# Mutating a nanobody against an HxlR-type helix-turn-helix protein

A lone tryptophan stood out in the binding site, among aliphatic side chains, a methionine and many charged residues, most of them on helices. The site belonged to an HTH hxlR-type domain-containing protein from Bacteroidota, and the binder was a nanobody. All structures and all gains or losses in binding were computed, and none was checked by experiment.

Target sequence: MAKDFSKKKLCTDRCPLRIVMDRFGDKWSILIIMALSENGIMRFNELSTCIDGISLKVLSSTLRALEEDGFITRTVYPEVPPRVEYELSSIGHEMVPYIKEISEWAIRNFRTKLL

Starting nanobody: EVQLVESGGGVVQPGGSLRLSCAASGFTVSLNLMYWYRQAAGIERELIASIYISGITEYVDSVKGRFTISRDNSENTMYLQMNSLRAEDTGLYYCAKGGYIFSARGLRPKPGGYWGQGTLVTVSS

Structure prediction before any mutation:
């Protein structure tokens, strides 16, 4: 089944379907987007502390993917050491209501599992 | 900054009614899961009502049929209509904005950062 989908050539590297599947299918991407939505601009160490159980390697690679796909903005301030900040882009902000709707649906249907 | 201000509490006789208000600033009420909690003296805060982004509402059994949660998006305000009040409804009532940080251990609320100061409801003869 996945074979037939890929053979249709519906997508390039920046295909909307691929981007949606990569971000909604990735727990860490969702958690980073929600942390930035709730807290605003955050630094790497703040995100690491905020998201329980994420390794520094996974946090770094996930932030890079989110920036490449246009969901977050990375800003570097030329200080010593450099200060790096992350925030949601406009598209990142637009994704948040959909994440919340899915979470709301899950809360209503799986209450004991979400504790 | 996120702020929540409760009002409308007071002293009322059993069987009476009160309408509580939760004025919000720094976020949009209709785009967030919102809650009402209450706290009797010496007891942990109890969740009593929820309103989902979709507009669906949920209540604990002790208030179901007597309390109605609603919101007014033009005023960015959430309400709790309390009817048929009982002495056991006495307590400090808080509104809260839902937290949405997802951790490996589940949802994590942000204590104190997304709570109002509360409004006191006293039901007595």
């Amino acid at each position: 089944m996945a074979k037939d989908f890929s053979k249709k050539k519906l997508c390039t590297d920046r295909c909307p379907l691929r981007i949606v599947m990569d971000r909604f299918g990735d727990k860490w991407s969702i958690l980073i987007i929600m942390a930035l939505s709730e807290n605003g601009i955050m630094r790497f160490n703040e995100l690491s502390t905020c998201i329980d159980g994420i390794s520094l390697k996974v946090l770094s690679s996930t932030l890079r993917a989110l920036e490449e796909d246009g969901f977050i903005t990375r800003t570097v301030y030329p200080e010593v050491p450099p200060r790096v900040e992350y925030e949601l882009s406009s598209i990142g902000h637009e994704m948040v209501p959909y994440i919340k709707e899915i979470s709301e649906w899950a809360i209503r249907n799986f209450r004991t599992k979400l504790l | 900054e996120v702020q929540l201000v409760e009002s409308g509490g007071g002293v009322v006789q059993p069987g009476g009614s009160l309408r509580l208000s939760c004025a919000a600033s720094g976020f949009t009420v209709s785009l967030n899961l919102m809650y009402w909690y209450r706290q009797a003296a010496g007891i942990e805060r109890e969740l009593i009502a929820s309103i989902y982004i979709s507009g669906i509402t949920e209540y604990v059994d002790s208030v179901k049929g007597r309390f109605t949660i609603s919101r007014d998006n033009s005023e960015n305000t959430m309400y709790l209509q309390m009817n048929s009040l009982r002495a056991e409804d006495t307590g400090l009532y808080y509104c809260a904005k839902g937290g949405y940080i997802f951790s490996a251990r589940g949802l994590r609320p942000k204590p104190g950062g997304y709570w109002g100061q509360g409004t006191l409801v006293t039901v007595s003869s």

Numbering runs sequentially along each chain, without an antibody scheme. At the start, the nanobody's CDR1 loop hydrogen-bonded to target Lys100, CDR2 lay along the stretch from target Lys100 to Arg111, and CDR3 reached target Leu31, Met34 and Glu38. Each design was made from, and compared with, the best one so far, called the template.

## Gly99 to Ala

Changing Gly99 to Ala in the binder's CDR3 weakened predicted binding, and the starting design remained the template. The glycine had only grazed target Glu38. With alanine, the nanobody could not be placed reliably, so there were no new contacts to interpret. The loop may have needed glycine's small size or backbone freedom.

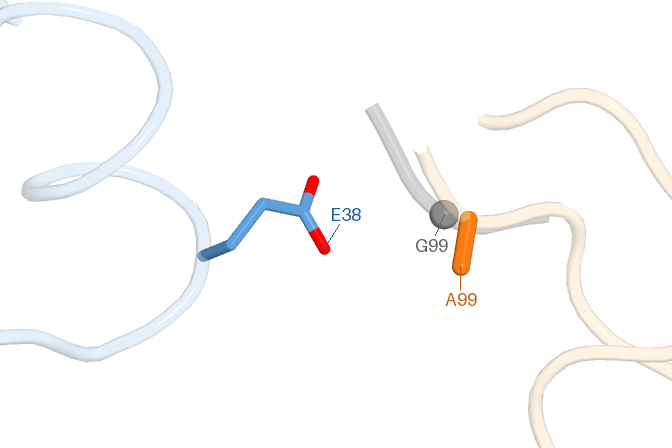
Binder Gly99 to Ala near target Glu38, with the old residue in gray, the new side chain in orange and the target in blue. Each close-up shows one of several predicted models, with close polar atoms joined by dashes; only those that persist from model to model count as bonds in the text.

## Ile53 to Thr and Ser54 to Arg

Two CDR2 mutations, Ile53 to Thr and Ser54 to Arg, together came out ahead in the prediction, and both entered the template. Ile53 had rested against target Lys100 and Glu101. Thr53 instead leaned on target Glu104, keeping a backbone hydrogen bond to it and adding one from its hydroxyl. Arg54 gave up serine's hydrogen bonds to Glu104 and lay against target Glu101. A hydroxyl and a positive charge plausibly suited this acidic patch, but this design could not separate their effects.

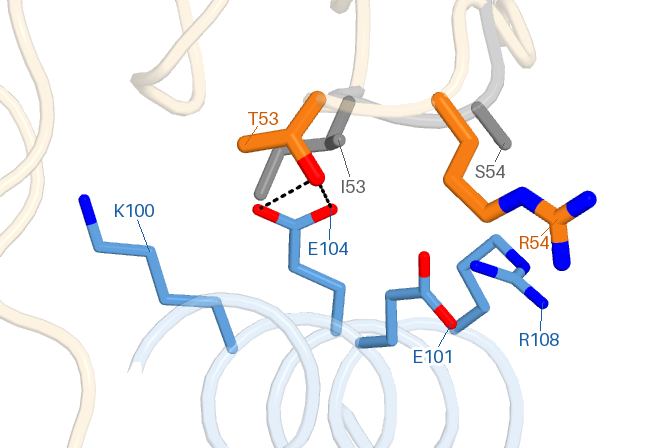
Binder Ile53 to Thr and Ser54 to Arg, with target Lys100, Glu101, Glu104 and Arg108.

## Tyr100 to Trp and Pro109 to Thr

Pairing Tyr100 to Trp with Pro109 to Thr in CDR3 was predicted to be neutral, so the template stayed as it was. Trp100 kept tyrosine's contacts with target Met34 and Glu38, and its larger ring also reached target Lys100 and Ser103. Thr109 met target Ile107, as proline had. The wider contact brought no net benefit, although opposing effects could have cancelled.

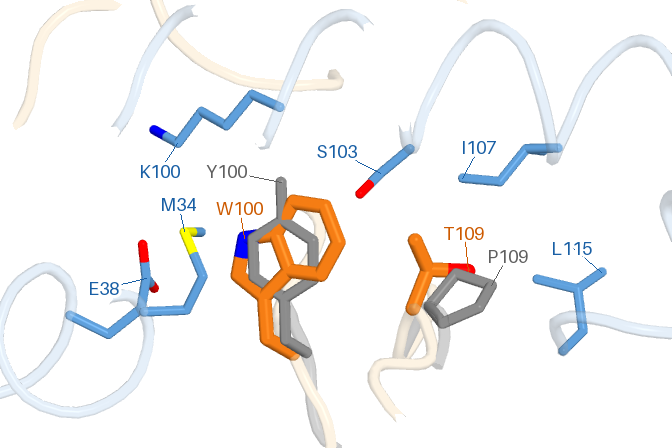
Binder Tyr100 to Trp and Pro109 to Thr, with target Met34, Glu38, Lys100, Ser103 and Ile107.

## Gly98 to Val

Computed binding went up with Gly98 to Val in CDR3, and the mutation was carried forward. Glycine had made no lasting contact with the target, and valine only brushed target Glu38, which hardly explained the gain. One possibility is that the branched side chain restricted the backbone and steadied the base of the loop.

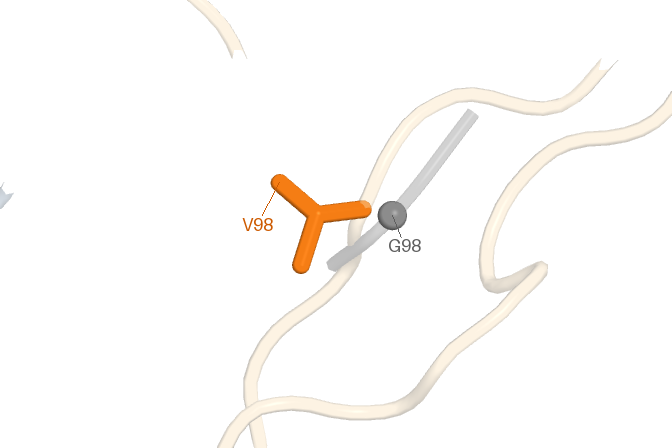
Binder Gly98 to Val, with no target residue near enough to be drawn.

## Phe102 to Thr

The design with Phe102 to Thr in CDR3 came out far behind in the prediction and was dropped. The phenyl ring had nestled among target Leu31, Met34, Ala35, Glu38, Cys50 and Ile51, while its backbone hydrogen-bonded to that of target Asp52. Threonine retained only the Leu31 contact and formed a hydrogen bond to the Cys50 backbone. Binder Tyr100 gained contact with target Lys100 and Ser103, but binder Lys97 lost its salt bridge to target Glu38. A small polar side chain probably left this largely hydrophobic pocket underfilled.

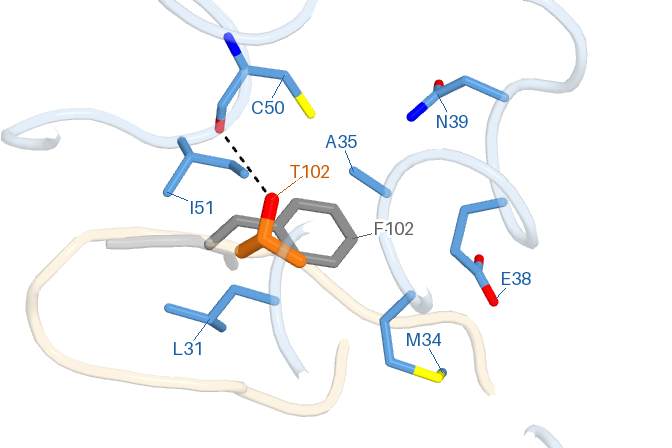
Binder Phe102 to Thr among target Leu31, Met34, Ala35, Glu38, Cys50 and Ile51.

## Glu58 to Gln

Glu58 to Gln, in CDR2, was predicted to be deleterious and was not kept. The glutamate had formed a salt bridge with target Arg111, whereas glutamine lay against target Arg108. Because the two side chains are similar in size, the lost negative charge beside these arginines was the likeliest cause.

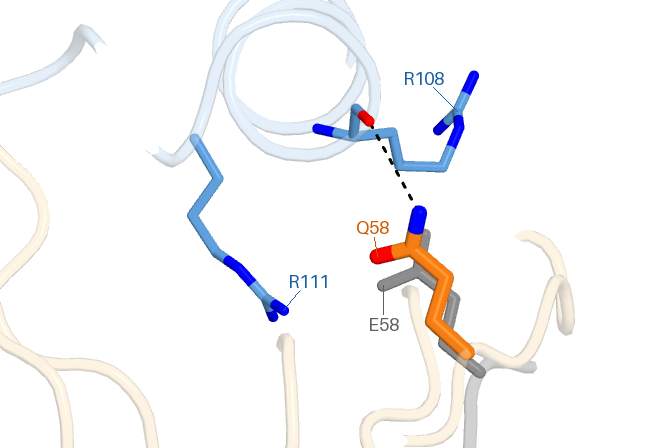
Binder Glu58 to Gln beside target Arg108 and Arg111.

## Val98 to Arg and Ala104 to Asp

With Val98 to Arg and Ala104 to Asp together in CDR3, predicted binding was much weaker, and neither was retained. Arg98 left target Glu38 for glancing contacts with target Ile107, Leu114 and Leu115. Asp104 preserved alanine's backbone hydrogen bonds to target Lys27 and Asp52 and its contact with target Trp28, and also met target Gly53. Elsewhere, binder Tyr100 parted from target Met34, and binder Pro109 from target Ile107. The long arginine may have disturbed the loop, or the aspartate may have been repelled by Asp52; neither could be blamed alone.

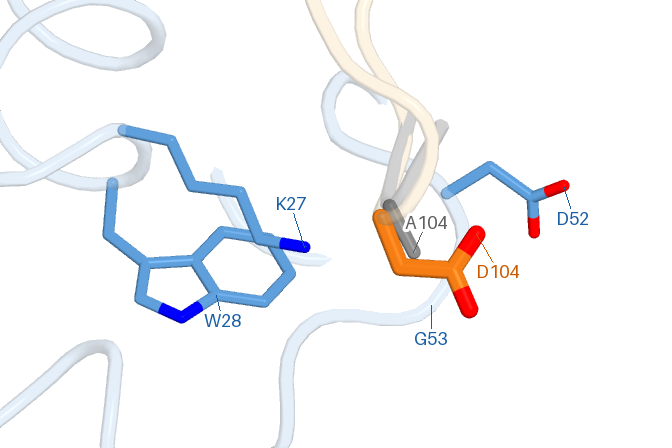
Binder Ala104 to Asp, with target Lys27, Trp28, Asp52 and Gly53.

## Ala104 to Lys

Ala104 to Lys left computed binding about the same, and the template kept alanine. Like aspartate, lysine maintained the backbone hydrogen bonds to target Lys27 and Asp52, stayed against target Trp28 and added target Gly53. This position seemed to work mainly through its backbone. That cast some suspicion on Arg98 in the previous design, although tolerating a positive charge does not imply tolerating a negative one.

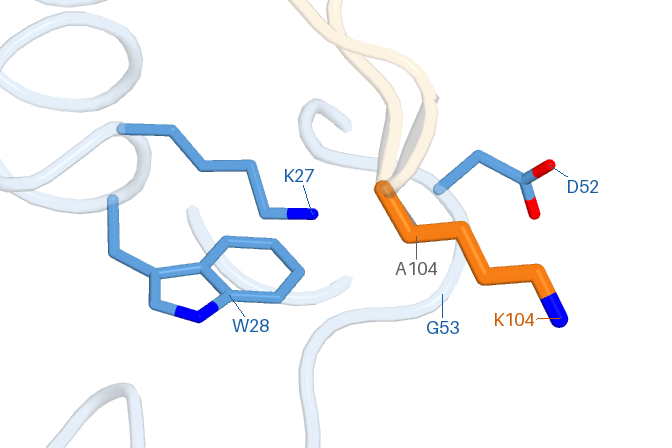
Binder Ala104 to Lys, with target Lys27, Trp28, Asp52 and Gly53.

## Gly106 to Pro

Computed binding went down with Gly106 to Pro in CDR3, so glycine stayed. It had lightly touched target Leu31, whereas proline found no consistent partner and the nanobody shifted on the target. Binder Phe102 lost target Leu31 and Met34, binder Tyr100 traded target Glu38 for Lys100 and Ser103, and binder Leu33 picked up target Ile107. Proline's ring constrains the backbone and may have forced a less suitable loop shape.

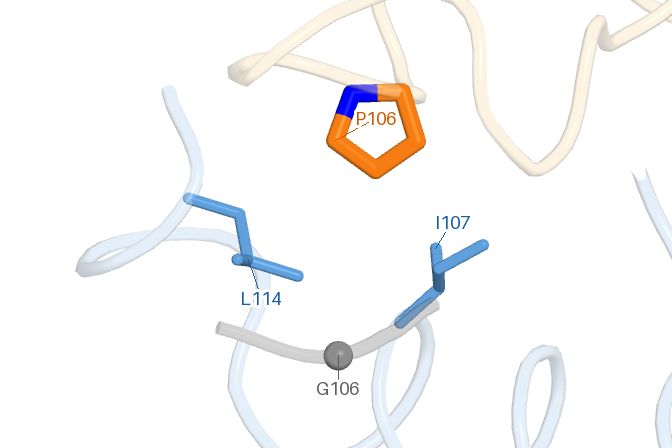
Binder Gly106 to Pro, with the old binder overlaid on the new pose and target Ile107 and Leu114 drawn.

## Tyr52 to His

Mutating Tyr52 to His in CDR2 came out level in the prediction and was not adopted. Both rings lay against target Glu104 and Arg108, while tyrosine's hydrogen bond to target Arg111 gave way to one from histidine to Arg108. Either polar aromatic ring appeared adequate on this charged surface.

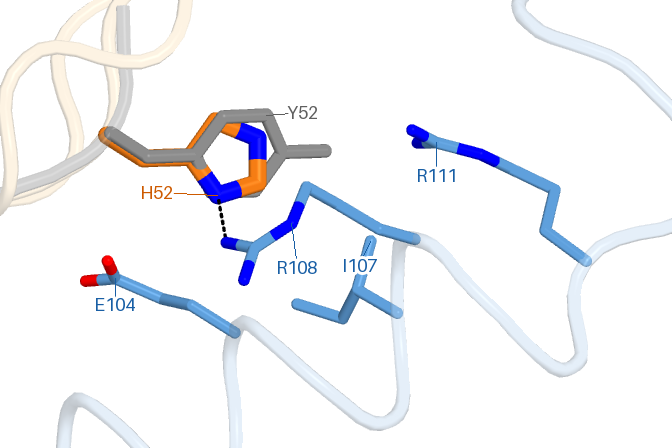
Binder Tyr52 to His, with target Glu104, Ile107, Arg108 and Arg111.

## Phe102 to Ile

Phe102 to Ile was predicted to be strongly deleterious, and the template was unchanged. Isoleucine still touched target Leu31, Met34 and Ala35, but lost Glu38, Cys50, Ile51 and the backbone hydrogen bond to Asp52. Binder Ser103 also left target Asp52, and binder Leu31 lost its backbone hydrogen bond to target Lys100. A new salt bridge from binder Arg54 to target Glu101 did not compensate. Taken with the threonine result, this suggested that the pocket needed the reach and flat shape of the ring as well as hydrophobicity.

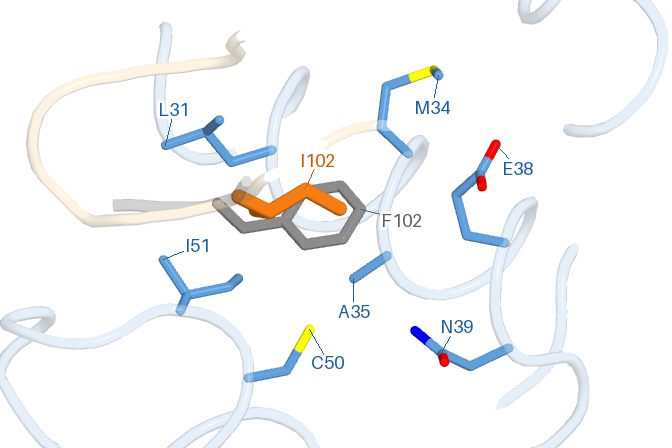
Binder Phe102 to Ile among target Leu31, Met34, Ala35, Glu38, Cys50 and Ile51.

## Thr53 to Ile

Reverting Thr53 to Ile made little difference to predicted binding, and threonine remained. Isoleucine lost the side-chain hydrogen bond to target Glu104, but kept the backbone bond and the packing there and added contact with target Lys100. The hydroxyl thus seemed dispensable. This pointed toward Arg54 as the source of the earlier CDR2 gain, though the template had since acquired Val98.

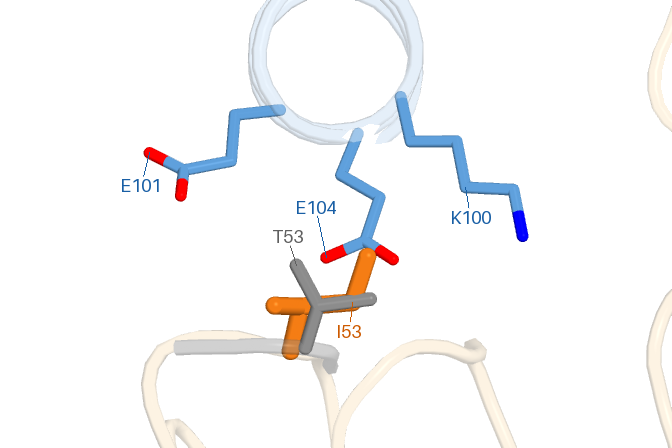
Binder Thr53 to Ile, with target Lys100, Glu101 and Glu104.

## Lys97 to Leu

Computed binding fell sharply with Lys97 to Leu at the base of CDR3, and the design was discarded. Lysine had made a salt bridge with target Glu38, which uncharged leucine cannot form. No dependable arrangement of the new complex emerged, so the missing charge pair was a reasonable but unconfirmed explanation.

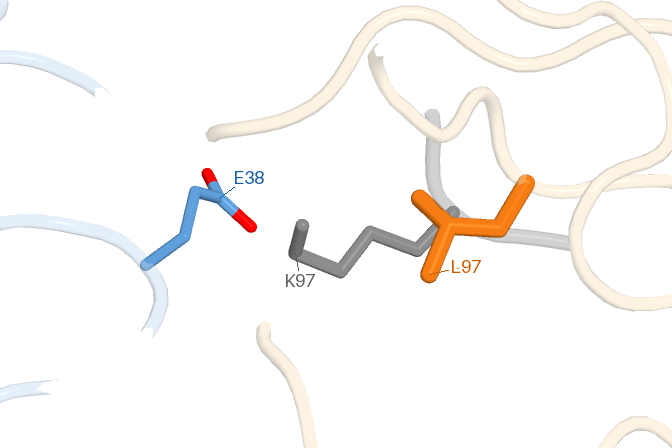
Binder Lys97 to Leu beside target Glu38.

## Gly106 to Asn

Gly106 to Asn put the design far behind in the prediction, and it was set aside. Asparagine skimmed target Leu31 just as glycine had, and binder Leu33 lost contact with target Glu104. These small differences did not account for so large a drop. Since proline had also been unfavorable, the loop may have required a turn or a tight fit that suited glycine.

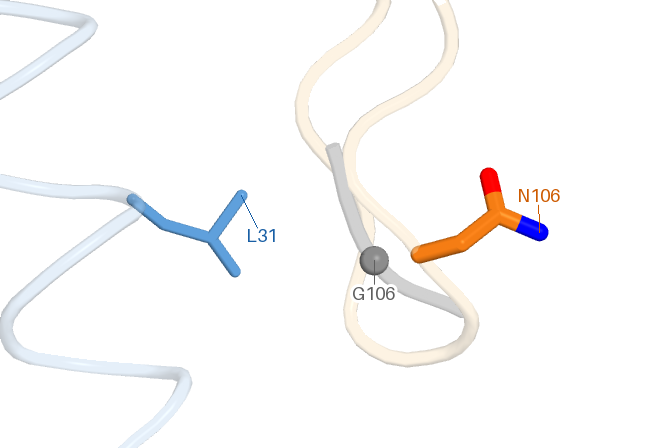
Binder Gly106 to Asn near target Leu31.

## Pro109 to Thr

On its own, Pro109 to Thr gave stronger predicted binding and joined the template. Both residues sat against target Ile107, so the contacts offered no explanation; releasing proline's backbone constraint may have helped CDR3 settle. The earlier design containing this mutation had been neutral, but it carried Trp100 and lacked Val98, and either difference could have mattered.

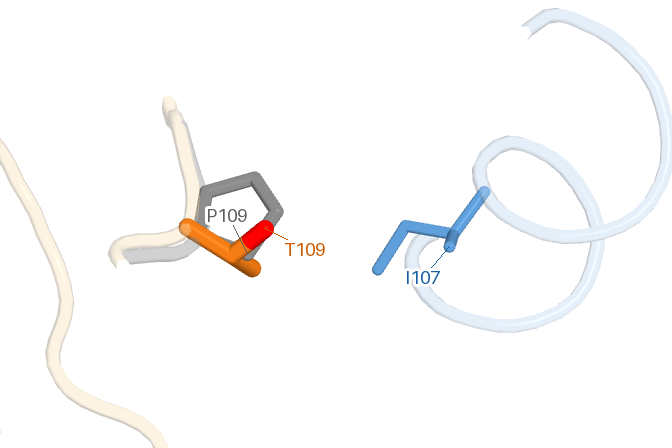
Binder Pro109 to Thr beside target Ile107.

## Tyr52 to His on the Thr109 template

Repeated on the new template, Tyr52 to His was predicted to be neutral, and tyrosine was retained. Here tyrosine rested on target Glu104 and Arg108 without a hydrogen bond to Arg111. Histidine kept those contacts and added a hydrogen bond to Arg108. Such a bond may yield little when its partners could otherwise bond to water.

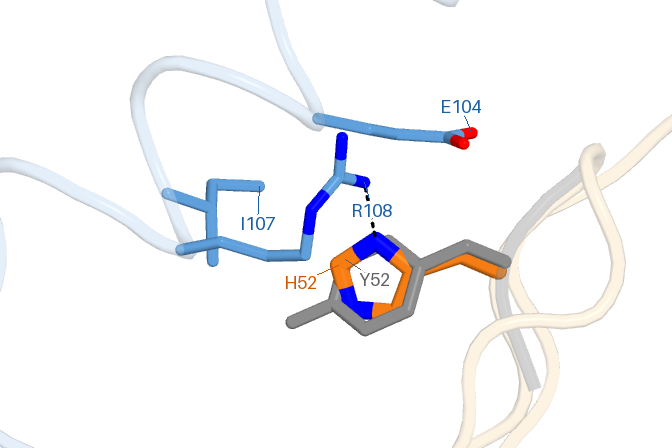
Binder Tyr52 to His, with target Glu104, Ile107 and Arg108.

## Tyr59 to Val

Computed binding held steady with Tyr59 to Val in CDR2, and the mutation was not carried forward. Neither side chain engaged the target persistently, which probably explained why exchanging a large ring for a small branched group mattered so little.

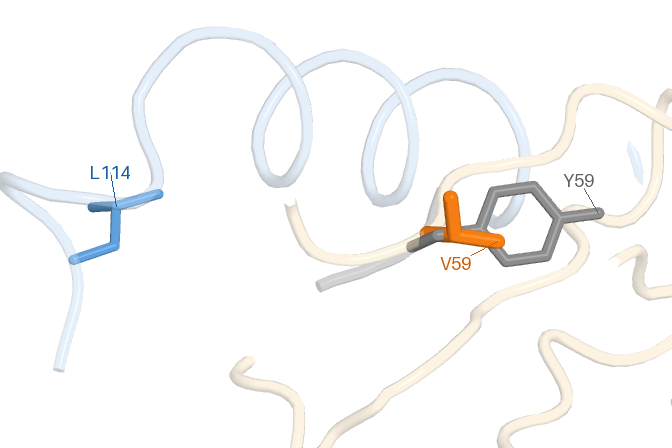
Binder Tyr59 to Val, with target Leu114.

## The final design

The best design combined Ile53 to Thr, Ser54 to Arg, Gly98 to Val and Pro109 to Thr. It came out far ahead of the starting nanobody in the prediction, and its interface was modelled with confidence.

Final nanobody: EVQLVESGGGVVQPGGSLRLSCAASGFTVSLNLMYWYRQAAGIERELIASIYTRGITEYVDSVKGRFTISRDNSENTMYLQMNSLRAEDTGLYYCAKVGYIFSARGLRTKPGGYWGQGTLVTVSS

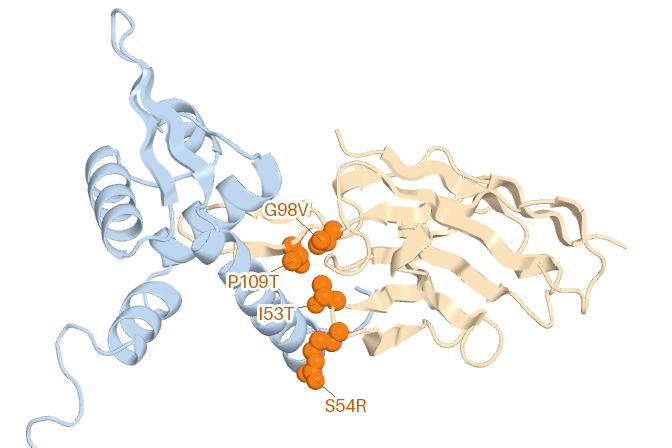
The whole final complex, with the target in pale blue, the binder in pale orange and the side chains that differ from the start as orange spheres.

## What this target wants from a binder

The predictions favored a CDR3 anchored by an aromatic ring and a positive charge: binder Phe102 in the pocket around target Leu31, Met34, Ala35, Cys50 and Ile51, and binder Lys97 paired with target Glu38. Binder Tyr100 and Leu107 added packing against target Met34. Binder position 104, beside target Trp28, supplied backbone hydrogen bonds and accepted alanine or lysine. Loop shape appeared to matter too, with valine favored at binder position 98, threonine at 109, and glycine at 99 and 106.

Along the target's charged helix, the predictions favored complementary CDR2 chemistry: Arg54 near target Glu101, together with threonine or isoleucine at 53, whose backbone bonded to target Glu104. Tyrosine and histidine served equally at binder position 52. Glutamate was preferred to glutamine at 58, although its salt bridge to target Arg111 was not among the final design's contacts.

The binder changes to avoid, by these predictions, were replacing the Phe102 ring with a smaller branched side chain, removing the charge of Lys97 or Glu58, enlarging Gly99 or Gly106, and combining Arg98 with Asp104.